Researcher: The target is an S-protein homolog: MASNNGKIKSQETGPELPKPHEPLVTFHKFNIRIYNELQMYLLDSHCYSKDDDLGTKVLYPNDEQSWSFRGNWLGTTNFHCKLEWENGYLEFDAFSNDVKFLTNFCAKSSCCWSARQDGVYLTNQNGQVVFNQNWEMIRT

The starting minibinder is: VSDDEQQSRDGQKMLARIERLRAQLEADPGSQETRDQLIVALILLLGPEGSAPHIRAIDAAAAQ

A model of the two together, with the target as the first chain:
């Protein structure tokens, strides 16, 4: 997908909470990236939330899937992903309302996941790509 | 109701929720659940960068 323009006009980055009398208060827009760093393998990626099912995407080596969304006032937005390739399978929450996830990852509002042959990695707030978890073995 | 109107209504609901969580945390400063809920609400509304000063203030108060 060449377009990733789900981003609206840049939100003002002031440190204060929006005032109650402001006419329009909108939630922050997050972006999720699933990056295929499997050297020679295709990656099947199926990500979905309660409201959006992105379908299965086939990612070639060094390709990515990305999408944007806003949270809600109930804090219920969650994206679950199923990744599969020749030597591995994993289900995980690519975005969740977990405080440790939100405070330590998603630098600059982009939650960046990388599939590597030795596991799944996630970029932290300092831009470091950190091991997250191992692949599970594929069952037939 | 337009998507913009619904976003504005939901944003106002989140501001009210944030104020309730702040009050709850002031009344019970040891509540990790309330602190986590407040931090998540701030991040969802303001984003990681916009919420950072507020989170630092919450963490500093917890260290007291």
């Amino acid at each position: 997908m060449a377009s990733n323009n789900g981003k609206i006009k840049s939100q003002e980055t002031g440190p204060e909470l929006p005032k109650p009398h402001e006419p329009l208060v909108t939630f922050h827009k997050f972006n999720i990236r699933i990056y295929n760093e499997l050297q020679m393998y295709l990656l099947d990626s199926h990500c979905y939330s309660k409201d959006d099912d992105l379908g299965t995407k086939v990612l070639y080596p060094n390709d990515e899937q990305s999408w944007s969304f806003r949270g809600n006032w109930l804090g219920t937005t969650n994206f679950h992903c199923k990744l599969e390739w020749e030597n591995g399978y994993l289900e995980f929450d690519a975005f969740s309302n977990d405080v440790k996830f939100l405070t330590n990852f998603c630098a600059k509002s982009s939650c960046c996941w990388s599939a590597r042959q030795d596991g799944v990695y996630l970029t932290n707030q300092n831009g470091q790509v950190v091991f997250n978890q191992n692949w599970e073995m594929i069952r037939t | 109701v337009s998507d913009d109107e619904q976003q504005s209504r939901d944003g106002q609901k989140m501001l009210a929720r944030i104020e309730r969580l702040r009050a709850q945390l002031e009344a019970d400063p040891g509540s990790q659940e309330t602190r986590d809920q407040l931090i998540v609400a701030l991040i969802l509304l303001l984003g990681p960068e916009g919420s950072a000063p507020h989170i630092r203030a919450i963490d500093a108060a917890a260290a007291q």

Modeller: All structures and binding effects here are computed estimates, not measurements.

Researcher: Does Glu26Arg/Gly47Asp/His54Tyr in the binder do anything to binding?

Modeller: Yes, it greatly weakens predicted binding. Binder His54 rests against target Glu16 and Leu17, whereas tyrosine finds no steady partner. Asp47 meets target His28, but binder Leu45 loses its backbone hydrogen bond there, perhaps because the loop needs glycine's flexibility.

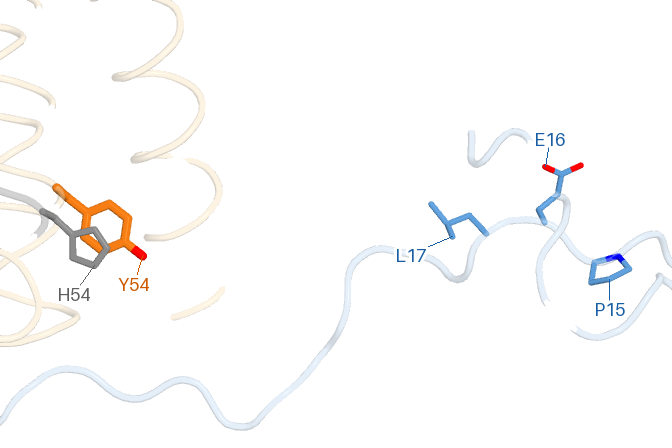
His54Tyr near target Glu16 and Leu17, with the old side chain gray, the new orange and target residues blue. Here and below, any dashes link polar atoms that lie close in one sampled model; the description keeps to bonds found in a majority of the models.

Researcher: What would you anticipate from Ser8Trp/Leu44Trp/Gly50Gln on the starting design?

Modeller: A large predicted decline. Position 8 trades target Leu24 for His21. In the binder's second helix, Trp44 reaches target Phe30, Phe69 and Phe95 and hydrogen-bonds to Asn97. These added contacts don't explain the decline, though the bulky rings may fit poorly.

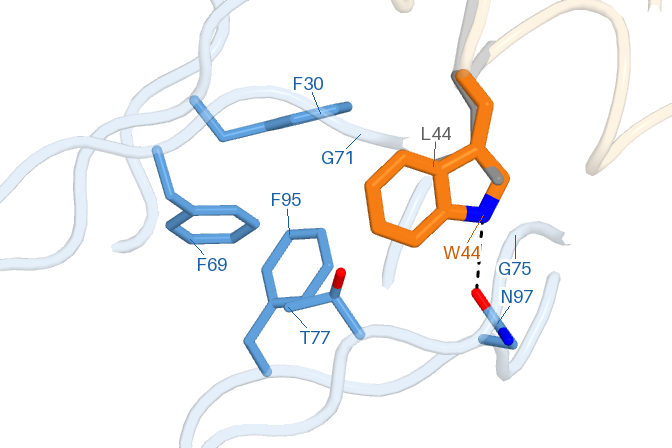
Leu44Trp among target Phe30, Phe69, Phe95 and Asn97.

Researcher: Is the Met14Val/Leu44Arg/Glu49Arg version a better binder than the start?

Modeller: No, it is predicted to be poorer. Met14 spans target Phe27 and Trp73; the shorter valine reaches only Phe27. Arg44 hydrogen-bonds to target Thr77, Asn78 and Asn97, but burying its charge beside Phe95 may be costly.

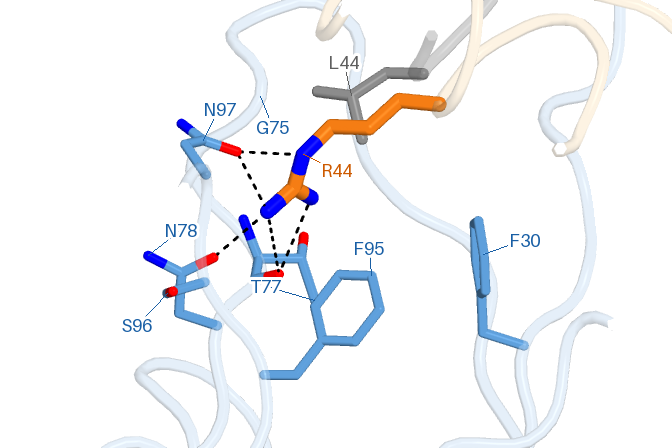
Leu44Arg with target Thr77, Asn78, Phe95 and Asn97.

Researcher: Is Ile39Tyr/Leu42Pro/Leu45Arg predicted to be an improvement?

Modeller: No, a major setback, with no reliable placement on the target. Originally, Ile39 contacts target Val99, and Leu45 contacts target Phe27. Proline may break the second helix, and arginine puts charge into a hydrophobic contact.

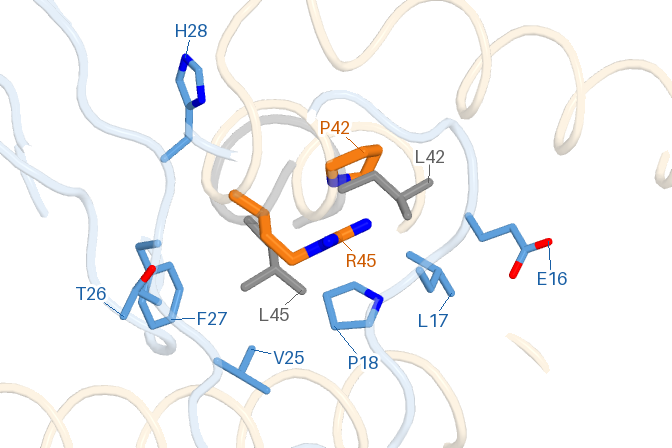
Leu45Arg/Leu42Pro overlaid on the earlier pose, near target Leu17, Phe27 and His28.

Researcher: Does binding get worse or better with Gly11Ala/Asp59Arg?

Modeller: Better, by prediction, so this becomes the best design so far. Where Gly11 only grazes the target, alanine nestles against its Val25, Thr26 and Phe27. The methyl plausibly fills a gap and steadies the first helix. Arg59 also brushes target Thr103, so either replacement could contribute.

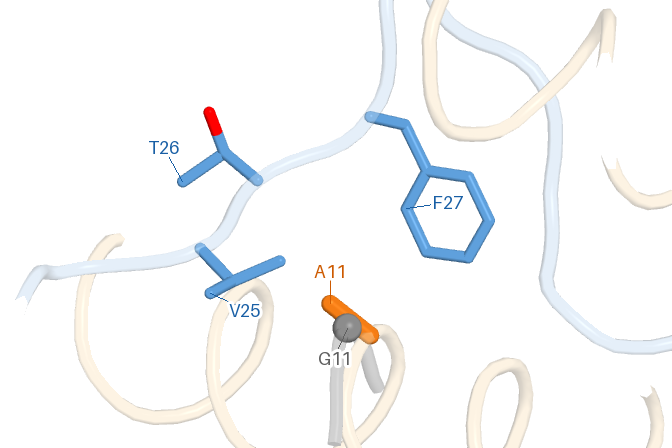
Gly11Ala against target Val25, Thr26 and Phe27.

Researcher: What happens if we add Asp10Gln/Pro48Glu/Ile55Val?

Modeller: Modelled binding improves, and these replacements carry forward. Gln10 gains a hydrogen bond to the backbone of target Trp73. Glu48 gives up proline's contacts with target His28 and Phe30 but hydrogen-bonds to Lys108 and Ser109. Binder Gln7 and Arg17 also gain bonds to the target's backbone, suggesting that its loops welcome polar partners.

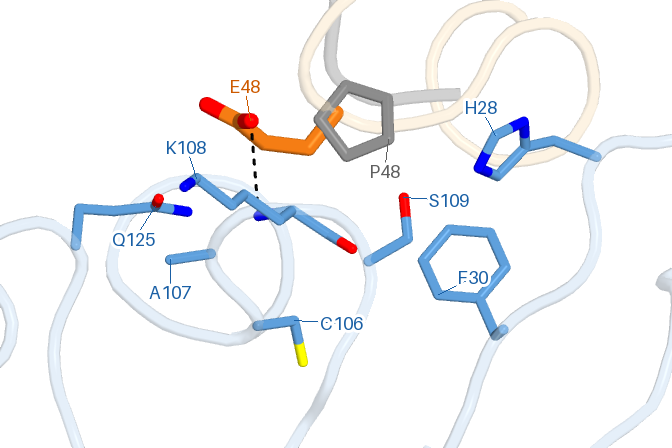
Pro48Glu with target His28, Phe30, Lys108 and Ser109.

Researcher: Does Gln7Val/Leu45Phe/Glu49Lys affect binding at all?

Modeller: Yes, predicted binding falls sharply. Valine cannot reproduce Gln7's hydrogen bonds to the backbone of target Phe27 and Gly71. Phe45 adds contact with target Val25, but binder Ala11 loses target Thr26 and Phe27, possibly through crowding.

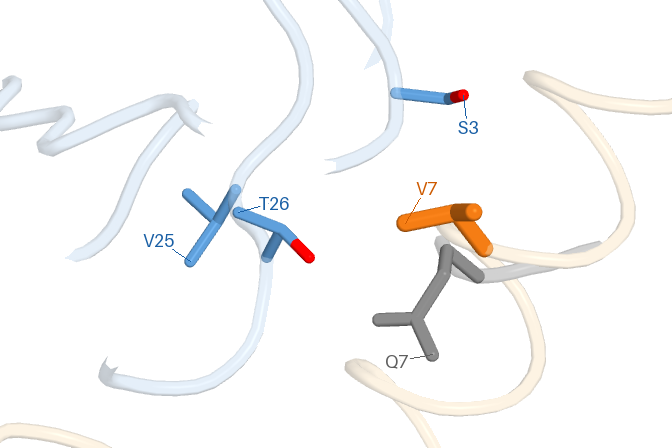
Gln7Val near target Val25 and Thr26, with the old binder overlaid on the new pose.

Researcher: What would you expect from Ile43Leu/Leu44Asn/Leu46Ser?

Modeller: A steep computed decline, leaving the bound arrangement uncertain. Beforehand, Ile43 lies against target Phe30 and Leu102, and Leu44 against target Gly75 and Phe95. Making binder positions 44 and 46 polar probably undermines hydrophobic packing or the fold.

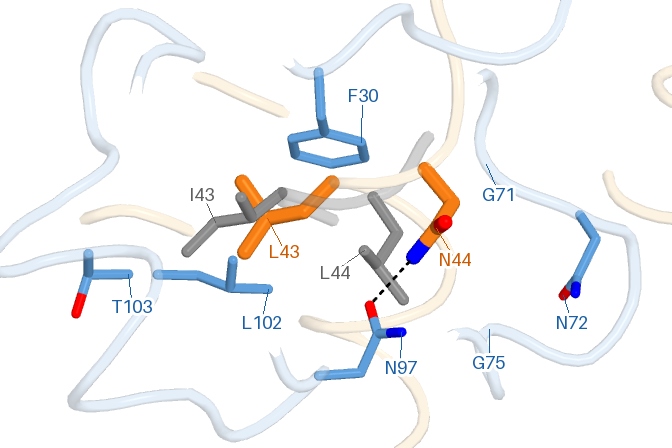
Leu44Asn/Ile43Leu near target Phe30, Gly75 and Leu102.

Researcher: Does Gln10Phe/Ile43Arg bind better than the best design so far?

Modeller: No, it is predicted to be much poorer, without a dependable pose. Phenylalanine cannot make Gln10's hydrogen bond to target Trp73, and arginine seems ill suited to the greasy surface of target Phe30 and Leu102.

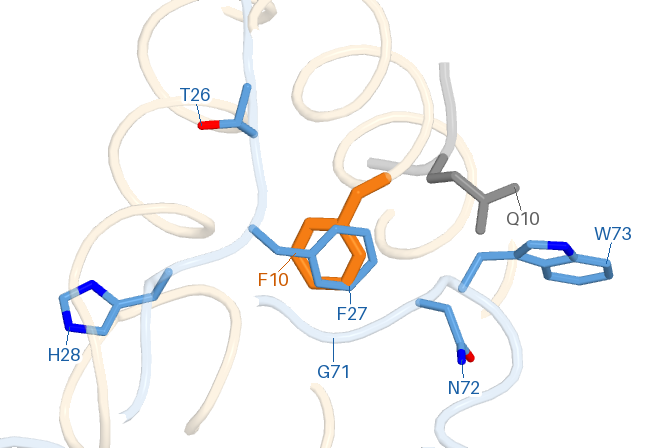
Gln10Phe overlaid on the earlier pose, near target Phe27 and Trp73.

Researcher: Is Lys13Tyr/Arg59Gln an improvement?

Modeller: No, a predicted setback. Lysine and tyrosine both contact target Trp73. In the third helix, however, Arg59 by now hydrogen-bonds to target Thr103, while the shorter glutamine makes no lasting contact, which may explain the loss.

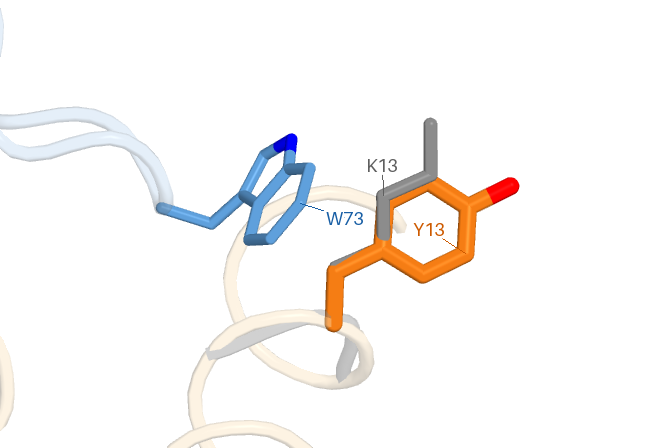
Lys13Tyr beside target Trp73, with the old binder overlaid on the new pose.

Researcher: Is binding worse or better with Gln7Glu/Ile43Val/Glu48Pro?

Modeller: Most likely neither, by prediction, so this step isn't kept. Glu7 exchanges hydrogen bonds to the target's backbone for a salt bridge with its Arg70. Val43 sits more loosely than isoleucine, while Pro48 recovers target His28 and Phe30 at the expense of glutamate's hydrogen bonds. Gains and losses may cancel.

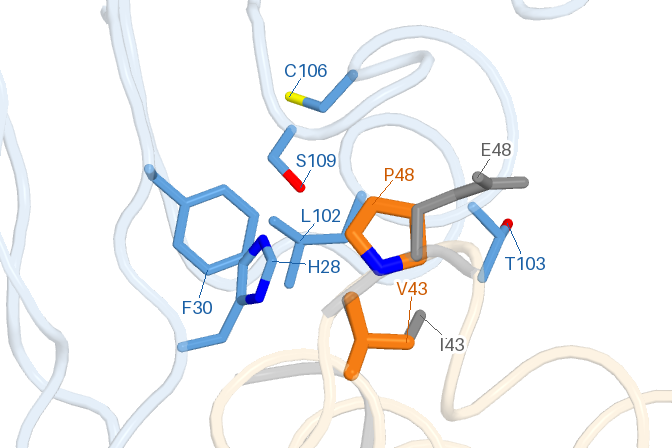
Glu48Pro/Ile43Val near target His28, Phe30 and Leu102, with the old binder overlaid on the new pose.

Researcher: What happens if we go with Gln10Asp/Arg59Asn?

Modeller: Modelled binding gets much weaker. Asp10 touches target Trp73 without glutamine's hydrogen bond, and Asn59 loses target Thr103. Both may be too short. Binder Gln7, Arg17 and Glu48 lose hydrogen bonds as well.

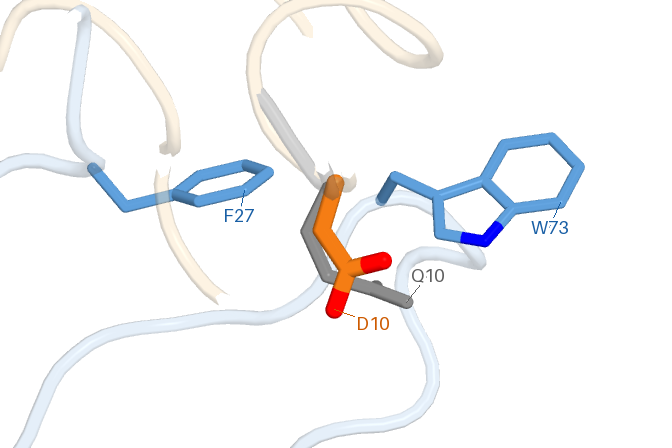
Gln10Asp near target Phe27 and Trp73, with the old binder overlaid on the new pose.

Researcher: Does Gln24Glu/Ile43Thr/Ser51Ala do anything to binding?

Modeller: Yes, it strengthens predicted binding and is kept. Thr43 only skims target Phe30 and Leu102, where isoleucine sits snugly, and binder positions 24 and 51 have no steady partner before or after. Binder Glu48 gains target Cys106 and Ala107, and Glu49 gains target Lys108. The smaller side chains might let the third helix settle closer.

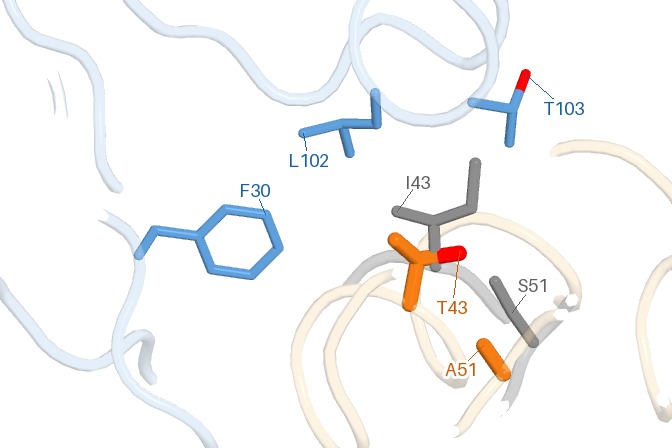
Ile43Thr/Ser51Ala with target Phe30, Leu102 and Thr103.

Researcher: What outcome would you anticipate for Asp36Ile/Leu46His?

Modeller: A large predicted drop. Local contacts don't explain it: position 36 still meets target Val99, and position 46 still grazes target His28. Binder Val40 loses target Asn97, and Leu44 loses target Gly75 and Leu102, suggesting that the second helix shifts.

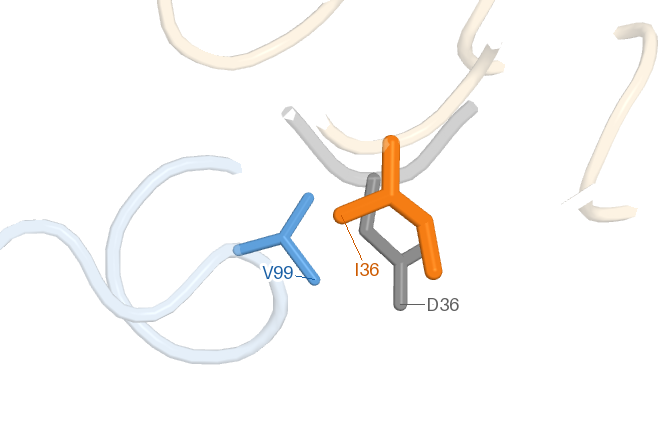
Asp36Ile beside target Val99.

Researcher: Is the Glu5Ile/Leu45Ile version a better binder?

Modeller: No, it is computed to be poorer. Position 5 stays off the interface, and Ile45 retains leucine's contacts with target Phe27 and His28. Neighbouring binder Leu44, however, leaves target Gly75, Phe95 and Leu102 for Phe27 and His28. Isoleucine's branching near the backbone may distort the helix end.

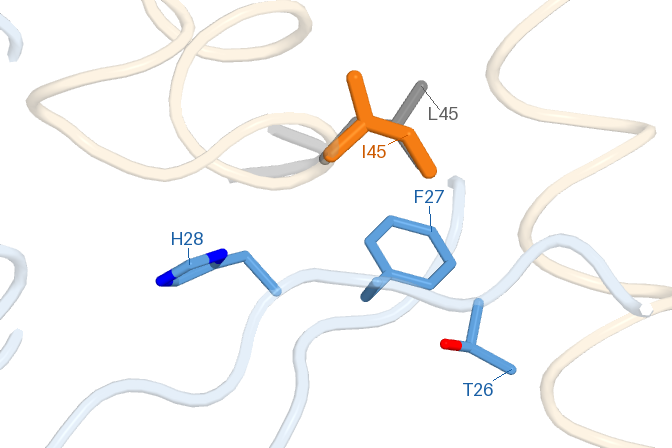
Leu45Ile with target Thr26, Phe27 and His28.

Researcher: Is Gln7Tyr/Leu15Asn/Arg59Asn predicted to improve on the best design so far?

Modeller: No, it falls far behind. Tyr7 lacks glutamine's hydrogen bonds to target Phe27 and Gly71, and Asn59 loses arginine's bond to target Thr103. Both losses plausibly matter. Asn15, like leucine, merely brushes target Val25.

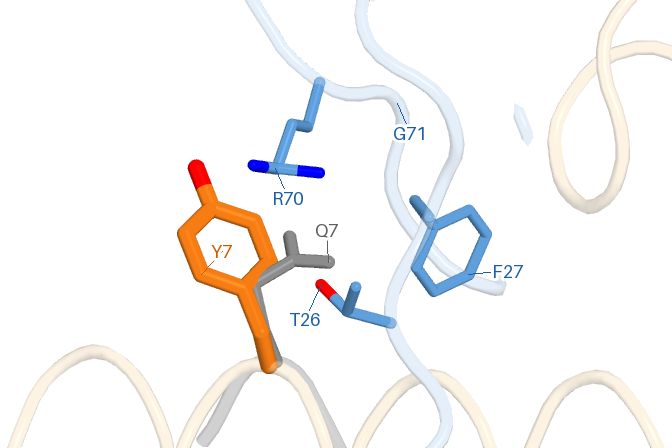
Gln7Tyr near target Thr26, Phe27, Arg70 and Gly71.

Researcher: Does Gln7Glu/Thr43Phe/Leu44Met make binding worse or better?

Modeller: Much worse, by prediction. Phe43 presses against target Leu102 and Thr103, and Met44 trades target Gly75 and Leu102 for Phe30 and Asn97. Meanwhile, binder positions 7, 10 and 17 lose their hydrogen bonds to the target's backbone. Extra bulk on the second helix may unseat the first.

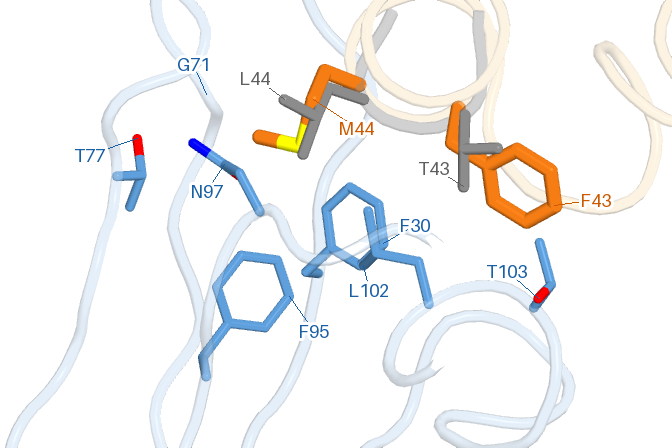
Leu44Met/Thr43Phe among target Phe30, Phe95, Asn97, Leu102 and Thr103.

Researcher: Which design is best overall?

Modeller: The one combining Gly11Ala/Asp59Arg, Asp10Gln/Pro48Glu/Ile55Val and Gln24Glu/Ile43Thr/Ser51Ala, predicted to bind far better than the start: VSDDEQQSRQAQKMLARIERLRAELEADPGSQETRDQLIVALTLLLGEEGAAPHVRAIRAAAAQ

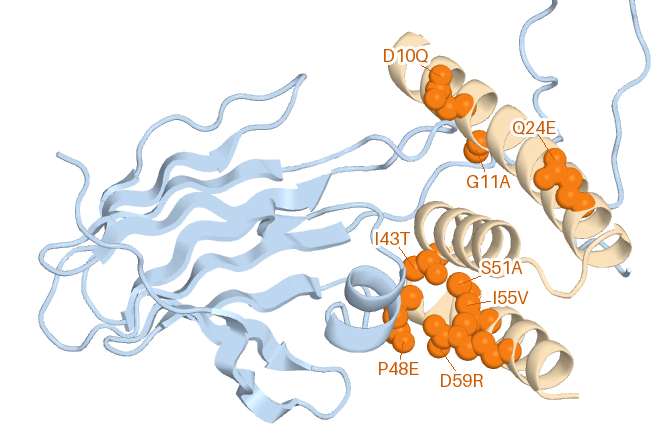
The final complex, target pale blue and binder pale orange, with side chains changed from the start as orange spheres.

Researcher: What does this target want from a binder?

Modeller: Every step combines replacements, so individual preferences are inferences. The predictions favor a hydrophobic centre: small Ala11 against target Val25 through Phe27, Met14 spanning target Phe27 and Trp73, Ile39 and Val40 on target Val99, Leu44 on target Phe95, and Leu45 on target Phe27. Binder position 43 seems to suit a modest side chain such as threonine.

Around that centre, they favor polar residues long enough to hydrogen-bond: Gln7, Gln10, Arg17 and Glu48 to the backbone of the target's loops, and Arg59 to target Thr103. Glu7 and Pro48 are tolerated together with Val43. The predictions argue against shortening binder Arg59, putting arginine or phenylalanine at 43, introducing proline within the second helix, or replacing the leucines at 44 to 46, even when the replacement makes more contacts.